# Side-chain replacements in a minibinder against a Chloroflexota ferredoxin-type protein

The target was a 4Fe-4S ferredoxin-type domain-containing protein from Chloroflexota.

Target sequence: MEISGQRLMSENNGVFIRVDIEESLNEDTELCKLLVESCPVDIFALGDADELTTVAENLDECTLCDICTDAAPGQVQIVKLYRE

Starting binder sequence: GGNLFIMKDKNKLRIVQEVEDYDKDGNLKKLNLLALLRKKKSGKYKATIYEIERYSKKKKKKLSISKKSSEIDEKGIKDIIEYFKSEAEYFLNQ

In silico complex, binder last:
Amino acid sequence: MEISGQRLMSENNGVFIRVDIEESLNEDTELCKLLVESCPVDIFALGDADELTTVAENLDECTLCDICTDAAPGQVQIVKLYRE
Amino acid sequence: GGNLFIMKDKNKLRIVQEVEDYDKDGNLKKLNLLALLRKKKSGKYKATIYEIERYSKKKKKKLSISKKSSEIDEKGIKDIIEYFKSEAEYFLNQ
């Protein structure tokens, strides 16, 4: 977990997966919009200030497709909690 | 291969089979088989099944996602597990 004080505004833990998002990603509004549009199960959403947030009820619907991690390498990571 | 994982939380059940392999040219191929199930008051489950194939060849990545939804009972859950195992084995023998 990237925990160097880069806490996001929303809880990113599901039961089966956790989404780790680098805070600097919110400076790139177009990439955030791409992440929202690209997730097939709508895990991401924009807040009122166009910041990237997660939709809690959709976190455990993650298909592990790597669309988001490929679009934002090093800035978005899906952690598989069931493999710990 | 790959292991099959079954996870349960309250009325939700998640079955995951992930498989990675390389073709004869060294290109990475991946298969993810996921079943997301929610238990209904009737005792049956609403099941959504995803089959995700990824293929990487040099500079190009190809992604295929198929989705099917149905209502199933406990026997249907066993059928999904056996199907995932069979598909994973077939994928590795390609």

All structures and outcomes here came from computational prediction and assessment of the interface, and none was measured.

## Round 1: Phe5Tyr, Arg14Lys, Asn32Gly and Arg54Ala

In the starting binder, the first parent sequence, Phe5 lay against target Tyr82 and Arg14 against target Phe16. Arg14, Asn32 and Arg54 hydrogen-bonded to the target's backbone, and Arg54 also paired with target Asp66 and Asp70.

Relative to the parent sequence, these replacements made a poorer predicted binder. Tyr5 and Lys14 preserved their contacts, whereas Gly32 and Ala54 no longer reached the target, so these truncations were the likelier cause.

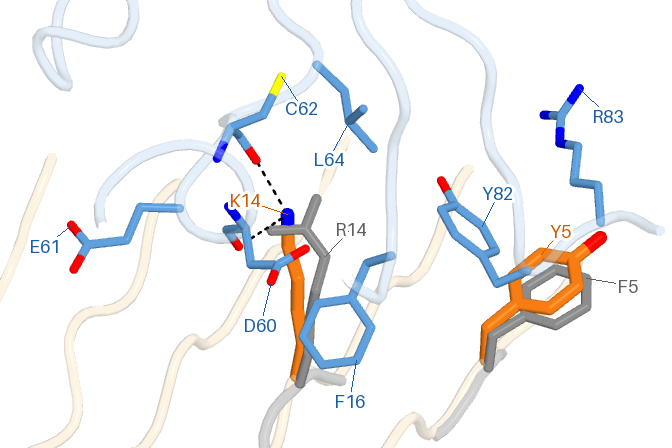
Arg14Lys and Phe5Tyr, with old side chains in gray, new ones in orange and target residues, including Phe16 and Tyr82, in blue. The close-ups each come from a single predicted structure, whose polar contacts are dashed; the discussion ignores those that don't recur across predictions.

## Round 2: Lys61Asp

Binder Lys61 formed a salt bridge with target Asp70. Predicted affinity after Lys61Asp was essentially unaltered, and the parent sequence was kept. Although like charges now sat close together, the reversal cost little, suggesting a dispensable salt bridge.

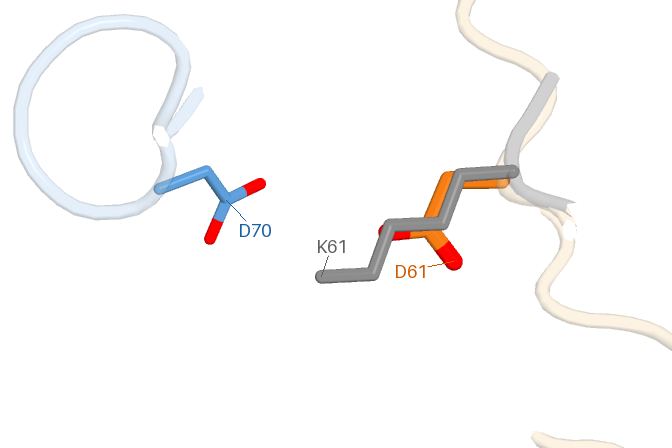
Lys61Asp beside target Asp70.

## Round 3: Lys8Asp

Binder Lys8, on the first strand, only grazed target Phe16. Lys8Asp roughly retained the modelled affinity of the parent sequence and was not adopted. Aspartate made no lasting contact, so charge here probably mattered little.

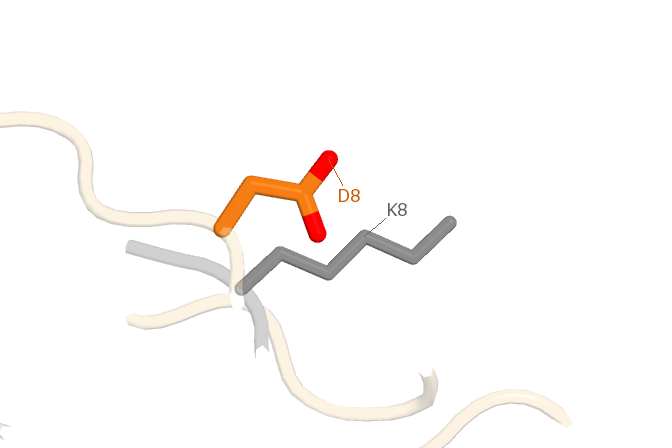
Lys8Asp, with no target residue near enough to show.

## Round 4: Phe5Met, Glu18Asp, Tyr50His and Arg54Glu

Binder Phe5 touched target Tyr82, and Tyr50 touched target Val41 and Thr63. Glu18 paired with target Lys80 and Arg83, and Arg54 with target Asp66 and Asp70.

For predicted binding, the combination was severely detrimental. No reliable binding arrangement emerged. Placing Glu54 opposite acidic residues plausibly caused repulsion, although its share could not be separated from the others.

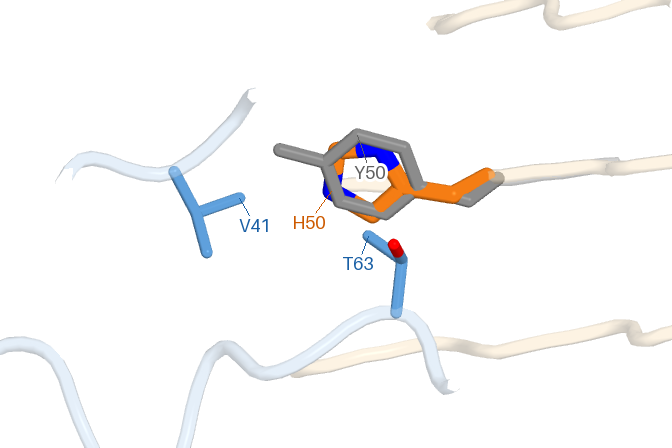
Tyr50His, overlaid on the parent pose, with target Val41 and Thr63.

## Round 5: Asp9Met and Arg14Gln

Binder Asp9 rested on target Val15, while Arg14 met target Phe16 and hydrogen-bonded to the backbone of target Asp60 and Cys62.

The pair made the design a poorer predicted binder than the parent sequence. Its placement on the target was uncertain, leaving no dependable contacts to explain the loss.

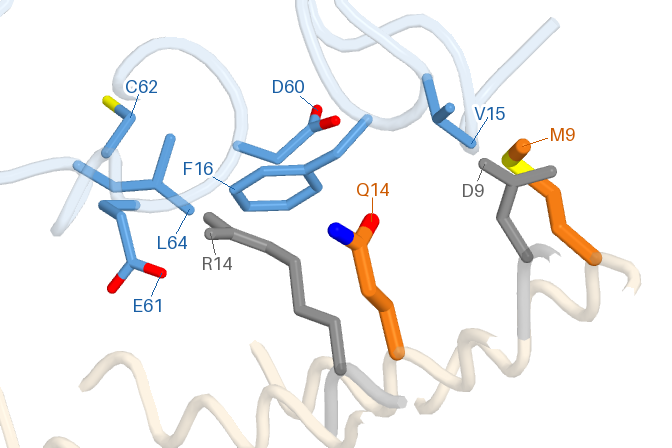
Arg14Gln and Asp9Met with target Val15, Phe16, Asp60 and Cys62.

## Round 6: Asp9Tyr and Arg14Met

The same binder residues changed again: Asp9 on the first strand, against target Val15, and Arg14 on the second, against target Phe16 and the backbone of target Asp60 and Cys62.

Computed affinity was greatly improved, and this variant became the parent sequence. Tyr9 still met target Val15, while Met14 gave up the hydrogen bonds and nestled against target Phe16 and Tyr82. Binder Met7, Lys12 and Glu18 gained contacts with target Val15, Asp60 and Tyr82, respectively, though losses included the salt bridge from Lys30 to target Asp66.

This hydrophobic patch probably preferred uncharged, greasy partners, since burying a charge means stripping away its water. Neither replacement could be credited alone.

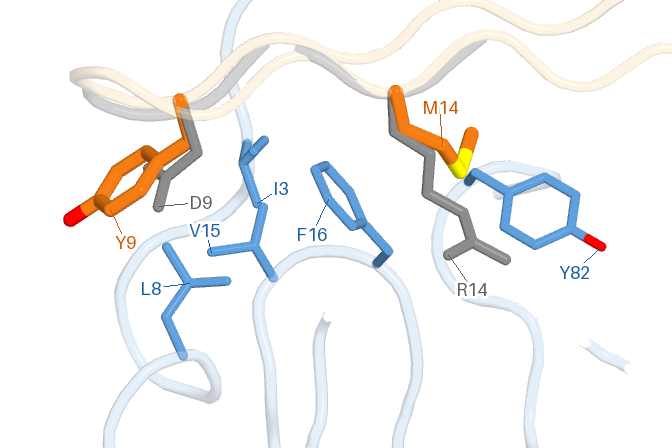
Arg14Met and Asp9Tyr with target Val15, Phe16 and Tyr82, the old binder overlaid on the new pose.

## Round 7: Tyr9Phe and Glu18Arg

Binder Tyr9 touched target Val15, while Glu18 hydrogen-bonded to target Tyr82 and paired with target Arg83.

Predicted affinity was sharply diminished versus the parent sequence, and the complex could not be modelled with confidence. Arg18 may have repelled target Arg83, although loss of the Tyr9 hydroxyl could also have contributed.

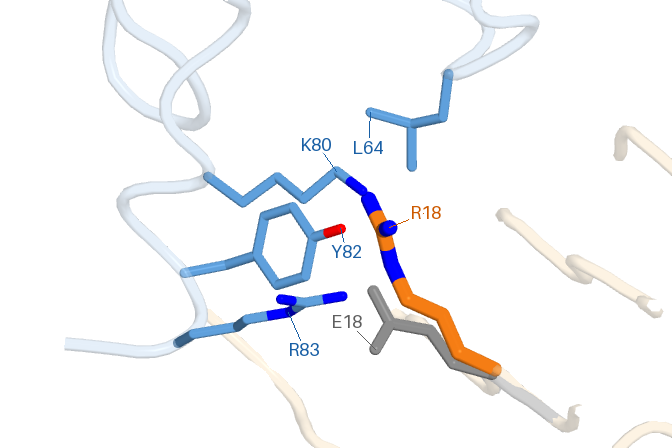
Glu18Arg, overlaid on the parent pose, with target Lys80, Tyr82 and Arg83.

## Round 8: Met7Val, Tyr9Phe, Leu34Ile and Leu36His

Binder Met7 spanned target Val15, Phe16 and Tyr82, and Tyr9 also met Val15. On the third strand, Leu34 touched target Thr63, and Leu36 target Phe16 and Glu61.

For modelled binding, the set was detrimental. Phe9 kept its contact, Ile34 added target Leu64, and His36 hydrogen-bonded to the backbone of target Asp60 and Cys62. However, Val7 lost target Val15, and Lys12 lost target Phe16. The new bonds apparently did not repay thinner coverage of the hydrophobic patch.

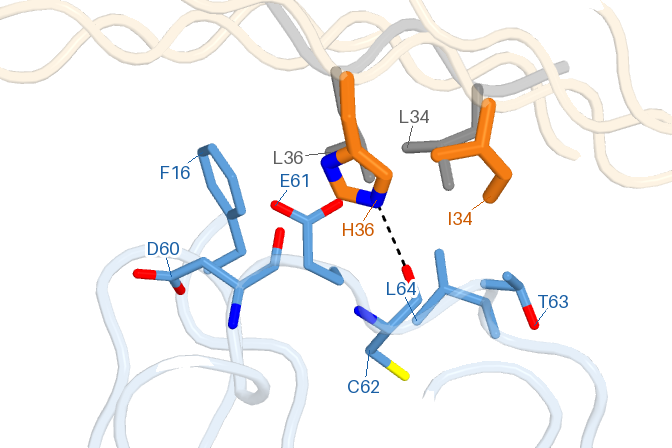
Leu36His and Leu34Ile with target Phe16 and Asp60 through Leu64.

## Round 9: Met14Pro

Binder Met14 lay against target Phe16 and Tyr82. Relative to the parent sequence, Met14Pro made a far poorer predicted binder, with no trustworthy placement. Proline lacks both methionine's reach and a backbone amide hydrogen, so it likely sacrificed packing and disturbed the strand.

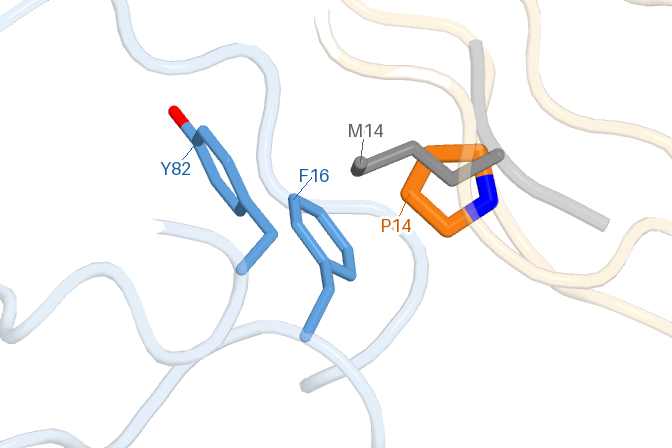
Met14Pro with target Phe16 and Tyr82.

## Round 10: Arg54Ile

Binder Arg54, on the fourth strand, hydrogen-bonded to the backbone of target Cys65, leaned on target Asp66 and paired with target Asp70.

Expected affinity for Arg54Ile was compromised. Isoleucine touched only target Cys65, and the binder shifted, gaining some contacts but drawing Met7 and Tyr9 away from target Val15. Arginine's polar bonds probably helped hold the whole sheet in position.

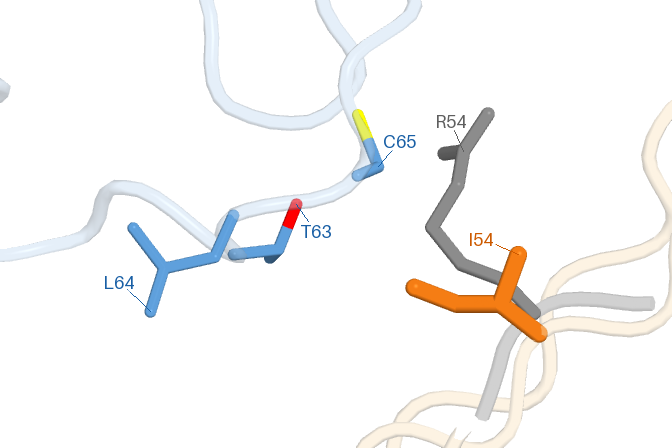
Arg54Ile with target Thr63, Leu64 and Cys65, the old binder overlaid on the new pose.

## Round 11: Met14Phe, Glu18Trp, Arg38Lys and Ile52Pro

Binder Met14 and Glu18 both met target Tyr82, and Glu18 also paired with target Arg83. Arg38 bonded to target Asp60 and Glu61, and Ile52 touched target Cys65.

Computed affinity fell far below that of the parent sequence, and no dependable complex emerged. Proline within a strand and the loss of Glu18's charge were plausible causes, but neither was isolated.

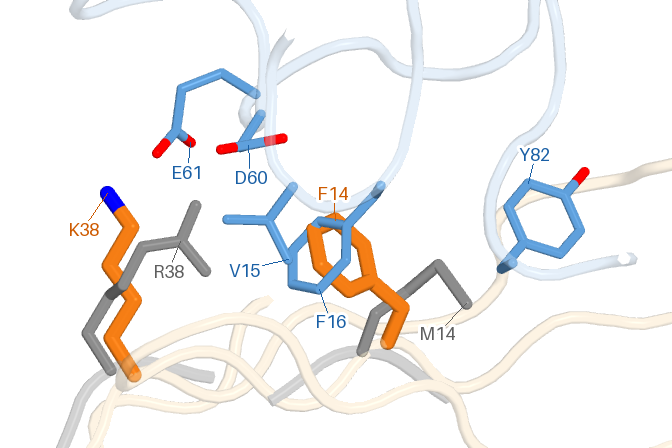
Met14Phe and Arg38Lys, overlaid on the parent pose, with target Phe16, Asp60, Glu61 and Tyr82.

## Round 12: Lys8Tyr

Binder Lys8 had no persistent contact with the target. For predicted binding, Lys8Tyr was strongly detrimental.

Tyr8 made none either, yet binder Lys12 and Arg38 lost contacts with target Asp60, Leu36 left target Phe16, and Leu34 gained target Leu64. Since aspartate had been tolerated in an earlier parent sequence, an indirect effect of the bulky ring seemed likelier than a need for lysine's charge.

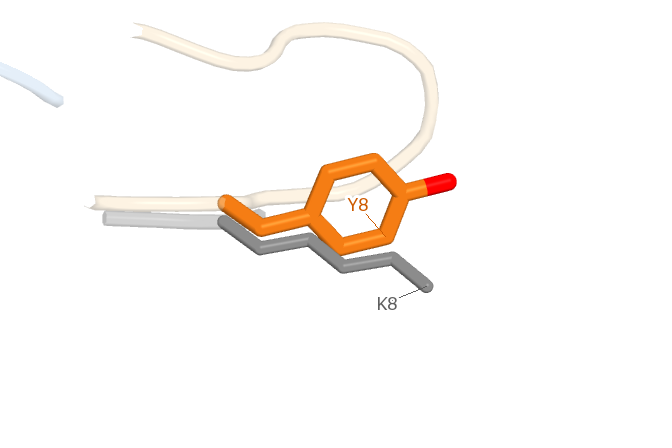
Lys8Tyr, with no target residue near enough to show.

## Round 13: Phe5Tyr, Tyr9Asp, Met14Arg and Ser66Lys

Binder Phe5 touched target Tyr82 and Arg83, while Tyr9 and Met14 covered target Val15, Phe16 and Tyr82. Ser66 had no regular partner.

These replacements made a poorer predicted binder than the parent sequence. Tyr5 kept its contacts and Lys66 made none. Arg14 recovered its backbone hydrogen bonds but lost target Tyr82, and Met7 lost target Val15. Returning charges to the hydrophobic patch was the likely cost.

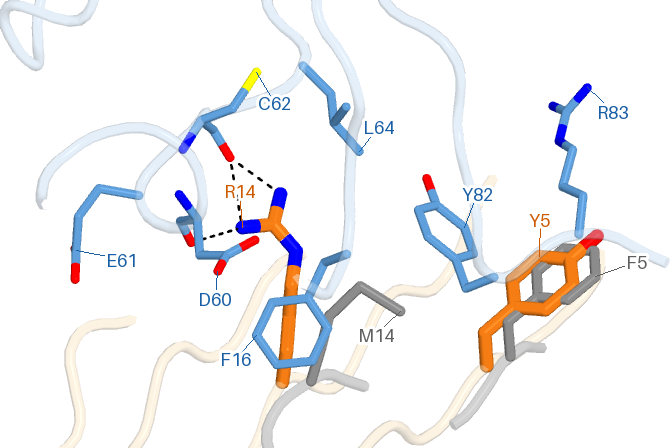
Met14Arg and Phe5Tyr with target Phe16, Asp60, Cys62 and Tyr82.

## Round 14: Phe5Glu, Leu34Phe, Arg54Leu and Ile65Leu

Binder Phe5 met target Tyr82 and Arg83, and Leu34 met target Thr63. Arg54 bonded to target Cys65 and Asp70, while Ile65 only brushed that cysteine.

Modelled affinity was severely compromised, and the binder's position was unresolved. Removing Arg54 had already been unfavorable alone, and exchanging the Phe5 ring for a charge may have added to the damage.

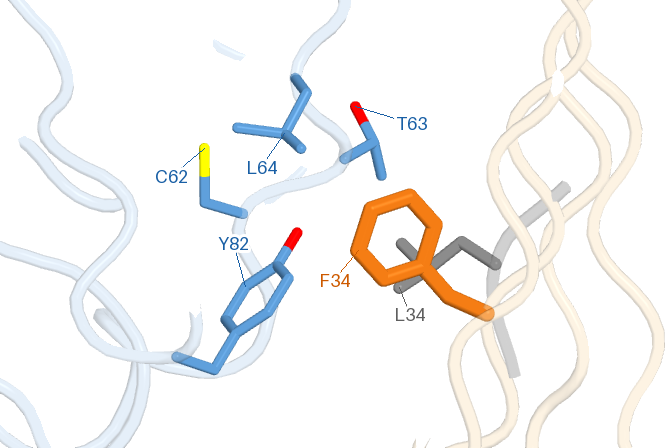
Leu34Phe with target Cys62, Thr63, Leu64 and Tyr82.

## Round 15: Lys62Phe

Binder Lys62, on the fifth strand, made no sustained contact with the target. With Lys62Phe, predicted affinity improved over the parent sequence, and the replacement was carried forward. Phe62 did not engage the target either, so contacts did not explain the gain.

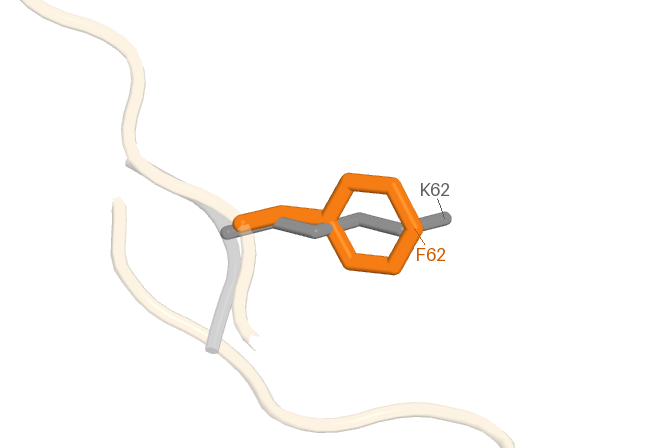
Lys62Phe, with no target residue near enough to show.

## Round 16: Phe5Tyr

Binder Phe5 rested against target Tyr82 and Arg83. For computed binding, Phe5Tyr alone was about neutral, and the parent sequence stayed. Tyrosine kept the same partners, suggesting that the ring did the work and the hydroxyl added little.

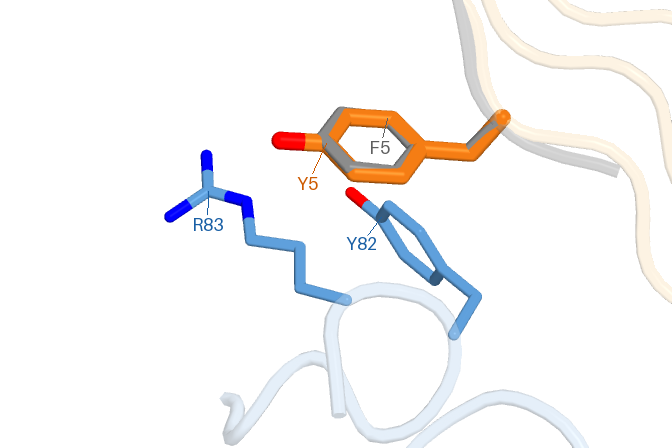
Phe5Tyr with target Tyr82 and Arg83.

## Round 17: Gly2Ser, Phe5Tyr, Leu13Met and Lys57Gly

Binder Phe5 touched target Tyr82 and Arg83, and Leu13 skimmed target Phe16. Gly2 and the loop residue Lys57 had no stable target contacts.

Relative to the parent sequence, the set made a better predicted binder and was adopted, although contacts at these positions were unchanged. Since Phe5Tyr alone had been neutral, the gain probably involved the other replacements, perhaps through the binder's own fold.

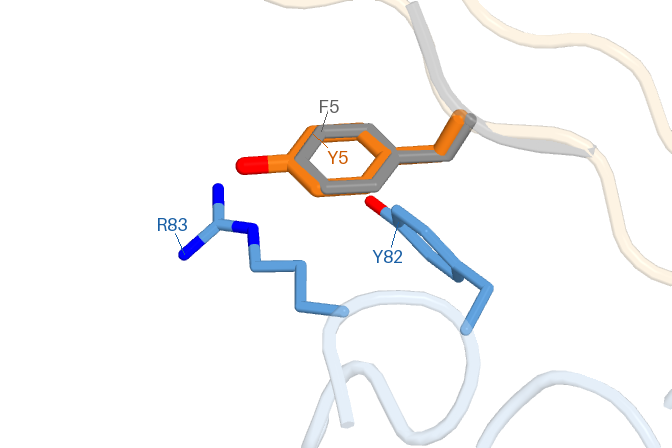
Phe5Tyr beside target Tyr82 and Arg83.

## The final design

The best design came from round 17 and carried Gly2Ser, Phe5Tyr, Asp9Tyr, Leu13Met, Arg14Met, Lys57Gly and Lys62Phe. It was predicted to bind far better than the start, with a confidently modelled interface.

Final binder sequence: GSNLYIMKYKNKMMIVQEVEDYDKDGNLKKLNLLALLRKKKSGKYKATIYEIERYSGKKKKFLSISKKSSEIDEKGIKDIIEYFKSEAEYFLNQ

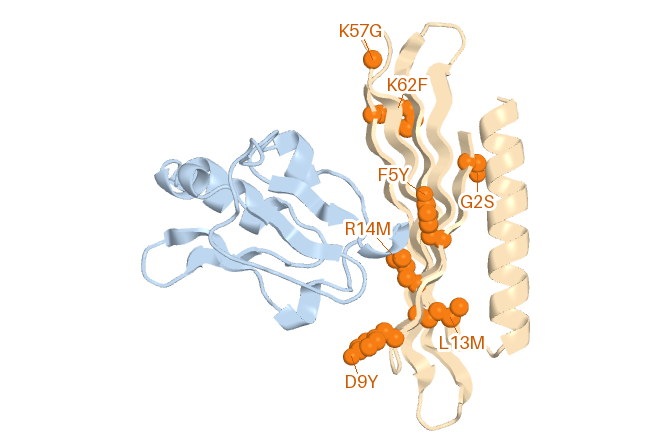
The final complex, with the target pale blue, the binder pale orange and side chains that differ from the start as orange spheres.

## What this target wants from a binder

The predictions favored hydrophobic coverage of target Val15, Phe16 and Tyr82. The binder supplied it with phenylalanine or tyrosine at position 5, tyrosine at 9 and flexible methionines at 7 and 14, supported by Val16 and Leu36. The largest predicted gain came when Tyr9 and Met14 together replaced charged residues.

Around that patch, the models favored complementary charges and backbone hydrogen bonds. Binder Arg54, bonded to target Cys65 and Asp70, had the clearest evidence. Glu18 facing target Arg83, Arg38 facing target Glu61 and Asn32 bonded to target Leu64 also appeared worth keeping, though they were changed only in combinations. Binder Lys12 paired with target Asp60, while Leu34, Tyr50, Ile52 and Leu63 provided packing along target Thr63, Cys65 and Ile67.

The predictions argued against proline in the contacting strands, charge reversal at binder positions 18 and 54, and tyrosine at 8. Positions without direct contacts moved predicted affinity in both directions, so they deserved testing too.